A tryptophan in a loop just beyond a helix is the most distinctive residue of this site, on an importin subunit alpha-like protein from the olive tribe, Oleeae. The binder was a nanobody of 116 residues. Nothing was measured at the bench: both the structures and the effects on binding are computational predictions.

The target sequence, possibly a single domain: MLYLGGRFLVHEGCIKPLCDLLVSPNKVEIIKCCLAGVENILEVGEAEKNQDIAEDVNVFAQMIGDAGGLQKIKNLQTHDDGNILEKAVKMLETYWQEEDDEQQLSTI

The starting nanobody: QVQLQESGGGLVQPGGSLRLSCAASGDISSILAMGWYRQSPGKQRELVATITRRGFTNHVYSVKGRFTISRENAKNAWYLQMNSLKPEDTGVYYCHALLRDGQRSWGQGTQVTVSS

Folding the sequences together gives this model.
């Protein structure tokens, strides 16, 4: 499926099935395919946000988070496949914020 | 473009603790994520934990609850707190940087030995 600069037809019902497949027990190729699908959805949401100056959120990133996809992408940060790990890190850094970096420091 | 130096390894008894440090120099702003890897004798290097620039962390199952990766922004330093150490944790621990352009940078490693 090719999606370039136009609106990809995204149904809310496709988000959760894609997110549910982003788990370590699945085959690498399944995880890569589903990450690509989630990334395409995120790109559509980002393009729509950027075309509307008044809109300040990527609504699909929010829907993916609500579907449990954010937590699953976080879990992929330690995947054995380096390409999956790299894509997970890049998606987290592009589409979601962690507000308090100081809470990640251990002073214990 | 990024140089990494580990420190804090050593010999410790089972159940003990160590804190590894990784100091980064060079193009720090290019670092997208930092990780700790380890290599046991005769085995391949394996990932232990990651932390992204924005602070998203994850740990592999074998160290969850025992190891904690963290970052100190003011010092451009990253840490791995290792508690409840087991002989299986013995190995060389490497600091690793994933850069924005996909390049990877490695430290030279620090030895951790868990033995009675």
């Amino acid at each position: 499926m090719l999606y370039l600069g136009g609106r990809f037809l995204v149904h809310e019902g496709c988000i959760k099935p894609l997110c549910d497949l982003l788990v370590s027990p699945n085959k690498v190729e399944i995880i890569k395919c589903c990450l690509a699908g989630v990334e395409n959805i995120l790109e559509v949401g980002e393009a729509e946000k950027n075309q509307d100056i008044a809109e300040d959120v990527n609504v699909f990133a929010q829907m993916i988070g609500d579907a449990g996809g954010l937590q699953k992408i976080k879990n992929l940060q330690t995947h054995d496949d380096g390409n999956i790990l790299e894509k997970a890190v890049k998606m987290l850094e592009t589409y979601w914020q962690e507000e308090d970096d100081e809470q990640q420091l251990s002073t214990i | 473009q990024v140089q990494l130096q580990e420190s804090g390894g050593g010999l410790v008894q089972p159940g003990g603790s160590l804190r590894l440090s990784c100091a980064a120099s060079g193009d720090i702003s290019s670092i997208l994520a930092m990780g700790w890897y380890r290599q046991s004798p005769g085995k391949q290097r394996e990932l232990v934990a990651t932390i992204t620039r924005r602070g998203f962390t994850n740990h592999v199952y074998s160290v969850k609850g025992r190891f904690t990766i963290s970052r100190e922004n003011a010092k451009n330093a990253w840490y791995l707190q290792m508690n409840s150490l087991k002989p299986e944790d013995t190995g060389v621990y490497y600091c690793h940087a994933l850069l924005r352009d996909g390049q990877r940078s490695w430290g030279q490693g620090t030895q951790v030995t868990v033995s009675s």

Numbering runs sequentially along each chain, with no antibody scheme. On the target, that tryptophan, Trp96, shared its loop with Gln97 and Glu98, while the rest of the site was helical, stretching from Lys74 to Glu93. The nanobody met this surface with CDR2, Leu32 and Ala33 of CDR1, Leu98 of CDR3, and framework residues Leu47 and Val60. All changes were made in the nanobody, each time to the current lead, which at first was the starting sequence.

## Design 1: A33G/T52K

Ala33 in CDR1 rested against the target's Val89, while Thr52 in CDR2 touched Val89 and hydrogen-bonded to Glu93. The model suggested that A33G/T52K left affinity far lower than before. No reliable pose emerged, and the pair was dropped. Lysine might complement a glutamate, but it was probably too long for the threonine's place, and glycine removed a methyl group from the valine contact. Either could have been responsible.

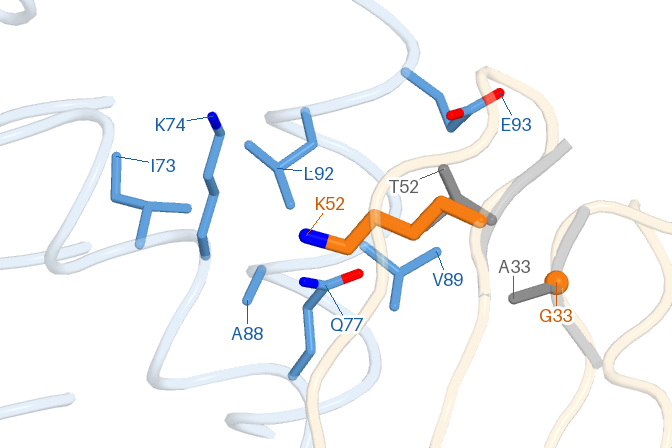
A33G/T52K laid onto the earlier pose near target Val89 and Glu93, with old side chains gray, new ones orange and target residues blue. Only one of the repeated predictions is pictured each time, with dashes for its possible hydrogen bonds; the description keeps to bonds found in a majority of the models.

## Design 2: T50A/R53N

In CDR2, Thr50 lay against the target's Gln77, and Arg53 only grazed Glu93 and Asp101. When T50A/R53N was introduced, predicted binding weakened. The nanobody could not be placed with confidence, so the starting sequence stayed. Alanine offers Gln77 less surface and no hydroxyl, a plausible cost, though the change at 53 may have contributed.

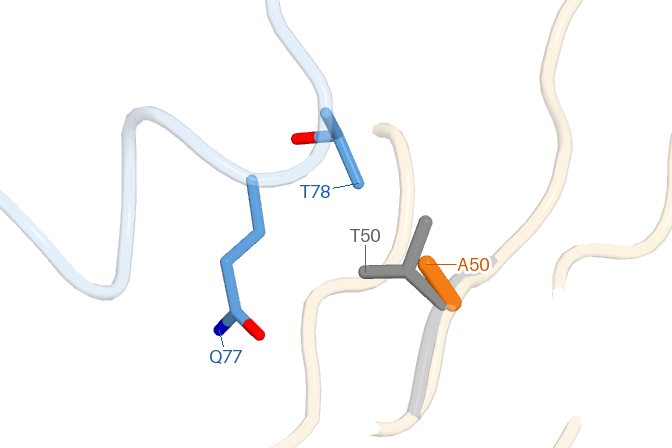
T50A overlaid on the earlier pose, beside target Gln77 and Thr78.

## Design 3: R54N/G102S

Arg54 in CDR2 leaned on the target's Glu93, with hydrogen bonds involving the backbone of each, and Gly102 in CDR3 hardly reached Glu86. With R54N/G102S, the complex was predicted to form more readily, and this became the current lead.

Asn54 kept the backbone bond to Glu93 and added bonds to the main chain of target Leu92 and Trp96. Ser102 bonded to the target's Glu86 and Lys90. Elsewhere, the nanobody's Thr50 gained a bond to the Gln77 backbone, and Leu32 slipped off Val89. Both new side chains found polar partners, so either may have helped.

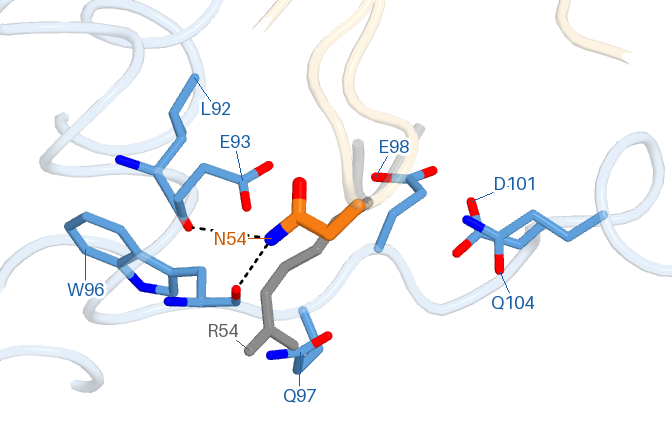
R54N among target Leu92, Glu93 and Trp96.

## Design 4: L32Q/G55Y

Leu32 in CDR1 now rested on the target's Lys90, and Gly55 in CDR2 brushed Glu98. Modelled affinity fell with L32Q/G55Y, and the lead was retained. Gln32 touched Val89 and bonded to Glu93, while Tyr55 settled against Glu98. However, the nanobody's Thr52 and Arg53 lost their bonds to Glu93, and Thr50 lost its bond to Gln77. The new contacts seem to have come at the expense of CDR2's seating.

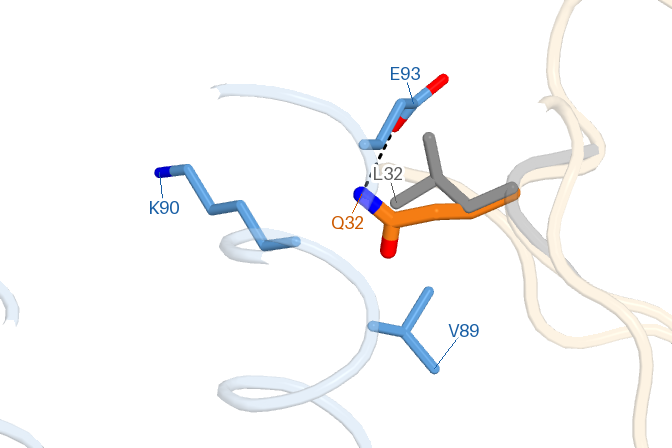
L32Q beside target Val89, Lys90 and Glu93.

## Design 5: L32N/N54F

Leu32 contacted the target's Lys90, and Asn54 bonded to Glu93 and the backbone of Leu92 and Trp96. Bringing L32N/N54F into the lead greatly weakened predicted binding. The variant had no dependable pose and was set aside. A phenyl ring cannot hydrogen-bond to main chain as the amide did, and asparagine at 32 gives up hydrophobic surface, so both changes were suspect.

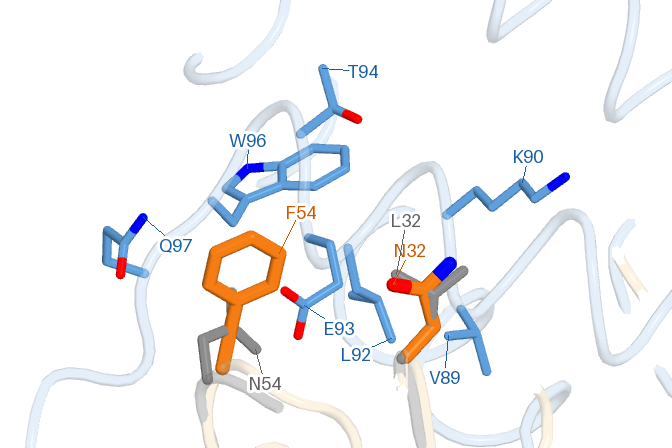
L32N/N54F superposed on the earlier pose, with target Lys90, Leu92, Glu93 and Trp96.

## Design 6: I51V/N58L

In CDR2, Ile51 had no persistent target contact. Asn58 nestled among the target's Lys74, Asn75, Gln77 and Thr78, bonding to Thr78 and the Asn75 backbone. After I51V/N58L, the complex was expected to form much less readily. Its pose was uncertain, and neither change was kept. Leucine is close to asparagine in size but cannot make those bonds, which seems the likelier cause, although valine could have altered the loop's support.

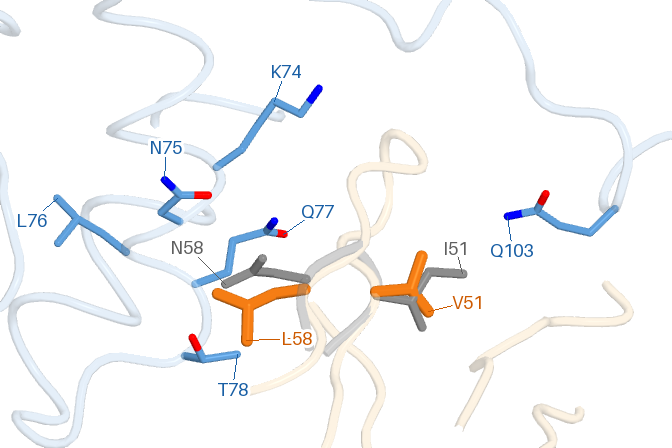
I51V/N58L placed on the earlier pose, near target Asn75, Gln77 and Thr78.

## Design 7: F56N/L98K

Phe56 in CDR2 sat in a pocket formed by the target's Lys74, Leu92, Trp96, Gln97 and Glu98. The nanobody's Leu98, in CDR3, lay against Glu86 and Val89. The model put affinity far lower with F56N/L98K. It found no convincing arrangement, and the lead stood. Both changes traded hydrophobic packing for polar groups, and a small amide would presumably fill the Trp96 pocket poorly.

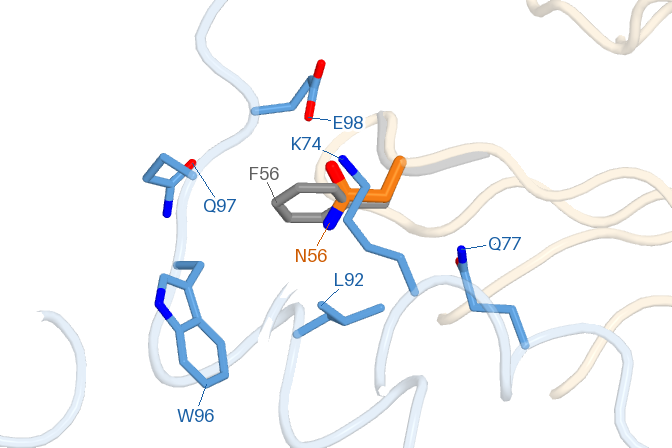
F56N laid onto the earlier pose, amid target Lys74, Leu92 and Trp96.

## Design 8: F56L/S102A

Phe56 occupied the pocket by target Trp96, and Ser102 bonded to Glu86 and Lys90. With F56L/S102A in place, computed binding weakened sharply. No trustworthy pose resulted, and the pair was discarded. Leucine is hydrophobic but lacks the ring's broad, flat face, which may matter here. The simultaneous loss of the serine hydroxyl prevents a firm attribution.

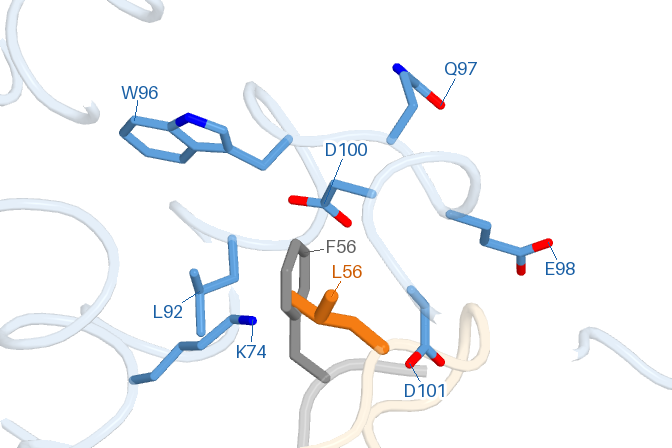
F56L with target Lys74, Leu92, Trp96 and Glu98.

## Design 9: F56W/N58Q

Phe56 packed between the target's Lys74, Leu92 and Trp96, while Asn58 bonded to Asn75 and Thr78. Given F56W/N58Q, the complex was predicted to form less readily, so the lead was unchanged.

Trp56 stayed in the pocket and reached target Leu70. Gln58 bonded to Asn75 and the Lys74 backbone, but no longer to Thr78. The nanobody's Thr50 and Thr57 both lost their bonds to Gln77, suggesting that the larger side chains nudged CDR2 away from that residue.

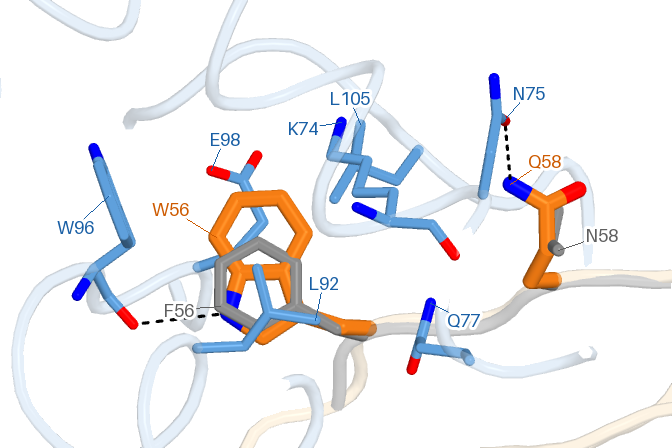
F56W/N58Q against target Lys74, Asn75, Gln77 and Trp96.

## Design 10: I51M/T52S

Ile51 made no regular contact, whereas Thr52 touched the target's Val89 and bonded to Glu93. According to the model, I51M/T52S left affinity much lower. The variant lacked a credible pose and went no further. Serine keeps the hydroxyl but loses the methyl, so threonine's branched shape may be needed beside Val89. Methionine could equally have disturbed the loop from behind.

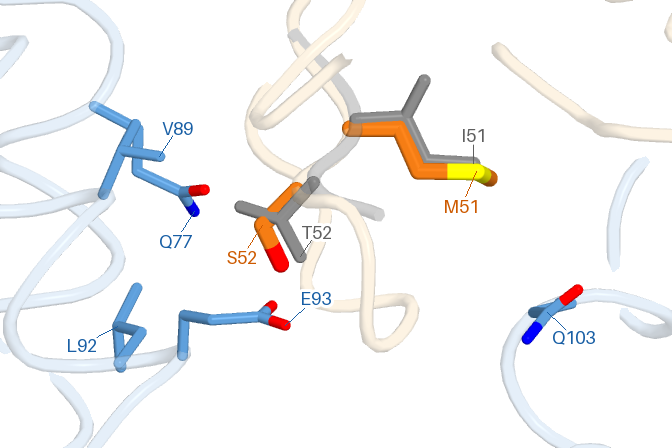
I51M/T52S near target Val89, Leu92 and Glu93.

## Design 11: M34I/N54K

Met34 in CDR1 had no lasting target contact, and Asn54 bonded to the target's Leu92, Glu93 and Trp96. On introducing M34I/N54K, predicted binding improved, and both changes entered the current lead.

Lys54 kept its backbone bond to Glu93 and bonded to the main chain of Glu93 and Trp96. Its amine probably suited the carbonyls exposed where the helix ends. Ile34 made no steady contact, but the nanobody's Leu32 regained Val89 and Glu93, so an indirect effect was possible. Arg53 lost its backbone bond to Glu93.

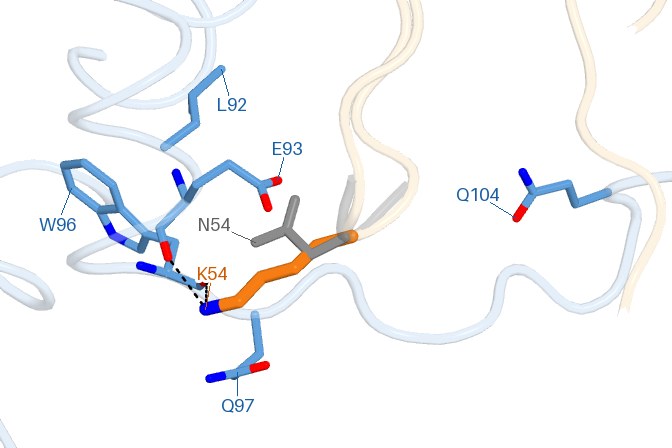
N54K beside target Leu92, Glu93 and Trp96.

## Design 12: R53P/T57S

In CDR2, Arg53 now only skimmed the target's Glu93, and the Thr57 backbone bonded to Gln77. With R53P/T57S, the complex was expected to form more readily, making this the current lead.

Pro53 packed against Glu93. Ser57 scarcely touched Gln77, but that residue gained bonds from the nanobody's Thr50 and the Phe56 backbone. In CDR3, Leu98 left target Val89 and Ser102 lost its bond to Lys90. Proline may have stiffened CDR2 in a useful shape, though its effect was not separated from the serine's.

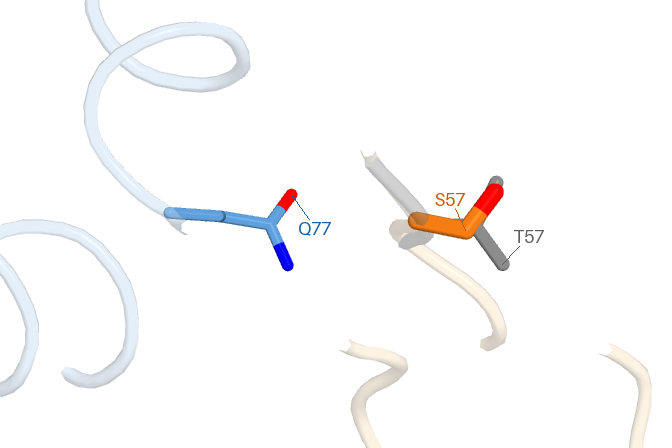
T57S next to target Gln77.

## Design 13: T50L/F56E

Thr50 now bonded to both the side chain and backbone of target Gln77, and Phe56 filled the Trp96 pocket. The model indicated much lower affinity for T50L/F56E. It gave no settled pose, and the lead held. Leucine removed the hydroxyl facing Gln77, while glutamate brought a negative charge to a largely hydrophobic pocket edged by the target's Glu98. Either could account for the loss.

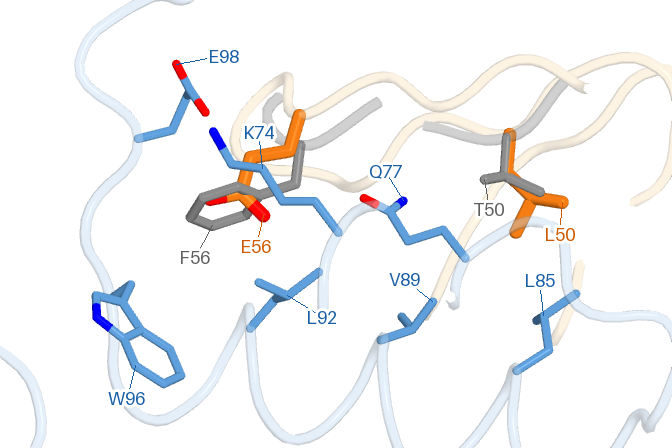
T50L/F56E overlaid on the earlier pose, with target Gln77, Leu92, Trp96 and Glu98.

## Design 14: L32F/F56Y

Leu32 lay across the target's Val89, Lys90 and Glu93, and Phe56 combined pocket packing with a backbone bond to Gln77. Adding L32F/F56Y weakened predicted binding severely, and the pair was rejected. Phe32 touched the same residues as leucine. Tyr56 bonded to the target's Gln97 backbone but lost the Gln77 bond and the Glu98 contact. The hydroxyl may have shifted the ring, although these modest differences hardly explain so large a drop.

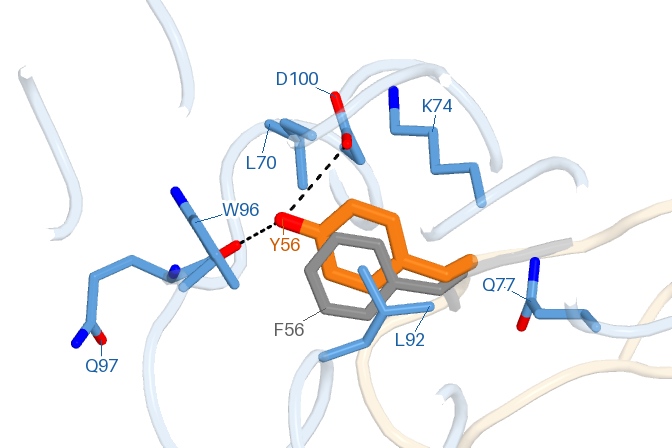
F56Y among target Lys74, Leu92, Trp96 and Gln97.

## Design 15: G55E/F56M

Gly55 lightly touched the target's Glu93 and Glu98, with Phe56 in the adjoining pocket. Under G55E/F56M, the complex was predicted to form far less readily, leaving the lead in place.

Glu55 found no stable partner. Met56 kept the core pocket contacts and the Gln77 bond but lost target Gln97 and Glu98. The nanobody's Thr52 came off Val89, and a new salt bridge from its Arg100 to Glu93 did not compensate. Poorer pocket filling and repulsion between glutamates were both plausible causes.

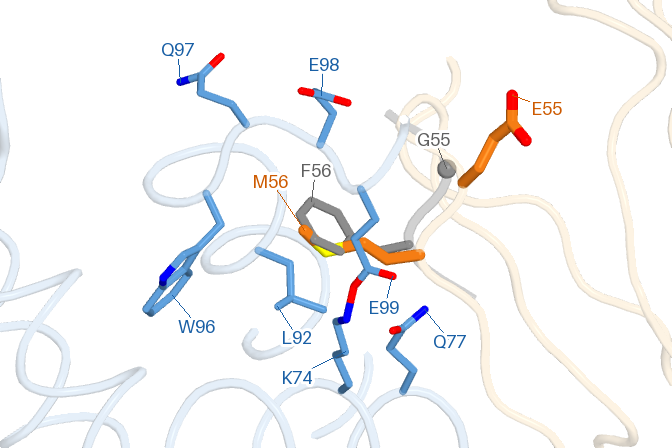
G55E/F56M near target Leu92, Trp96, Gln97 and Glu98.

## Design 16: K54R/L98F

Lys54 bonded to the main chain of target Glu93 and Trp96, and the nanobody's Leu98 rested on Glu86. Modelled affinity was far lower with K54R/L98F, which was not adopted. Arg54 kept most of lysine's contacts but lost the bond to the Glu93 main chain. Phe98 lay on target Leu85 instead of Glu86, and the nanobody's Leu32 lost Val89. Extra bulk may have disturbed the fit, but the contacts only partly account for the result.

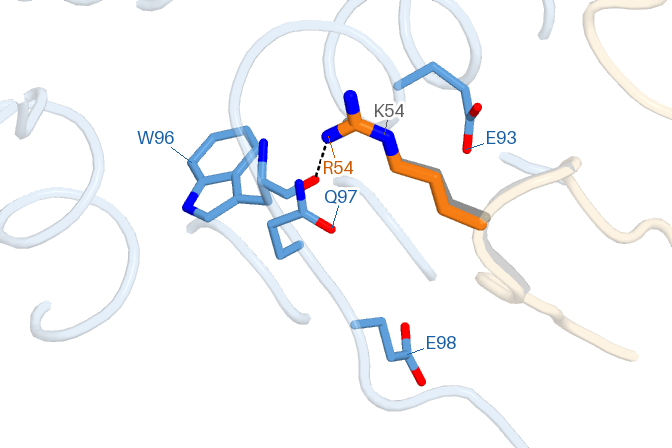
K54R beside target Glu93 and Trp96.

## Design 17: S29L/R104S

Ser29 in CDR1 had no consistent target contact, and Arg104 in CDR3 just grazed the target's Gly82 and Glu86. When S29L/R104S was introduced, predicted binding was essentially unchanged, and the lead was kept. Neither new side chain engaged the target steadily, as might be expected of peripheral positions.

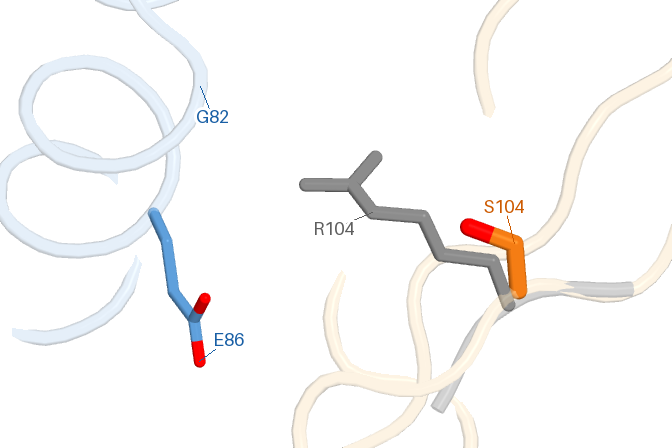
R104S near target Gly82 and Glu86.

## What the target wants

Design 12 was the best overall, with a confidently modelled interface and predicted binding far better than at the start. Relative to the starting nanobody, it carried M34I/R53P/R54K/T57S/G102S.

Its sequence: QVQLQESGGGLVQPGGSLRLSCAASGDISSILAIGWYRQSPGKQRELVATITPKGFSNHVYSVKGRFTISRENAKNAWYLQMNSLKPEDTGVYYCHALLRDSQRSWGQGTQVTVSS

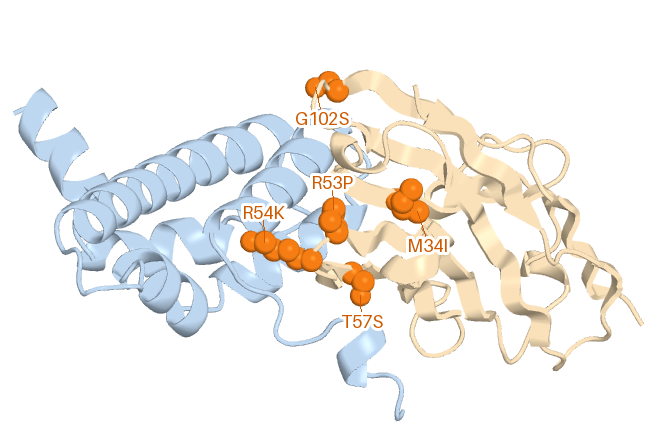
The whole final complex, with the target pale blue, the nanobody pale orange and side chains that differ from the start as orange spheres.

Because changes came in pairs, preferences at single positions remain inferences. The predictions favor an interface carried by CDR2, with phenylalanine at 56 in the pocket of target Lys74, Leu92 and Trp96. Every design replacing that ring fared worse, even with another aromatic. They also favor small polar side chains around it: Thr50 for the target's Gln77, Thr52 for Val89 and Glu93, and Asn58 for Asn75 and Thr78. Position 54 appears to want a hydrogen-bond donor for the target's backbone, with lysine in the best design, preceded by proline at 53.

At the margins, the predictions favor Leu32 and Ala33 over target Val89, Leu98 and Ser102 at Glu86, and framework Leu47 and Val60 against Thr78. They argue against enlarging Gly55, adding acidic groups near the target's Glu98, replacing CDR2's hydrogen-bonding side chains with hydrophobic ones, or adding bulk that loosens the loop's hold on Gln77 and Glu93.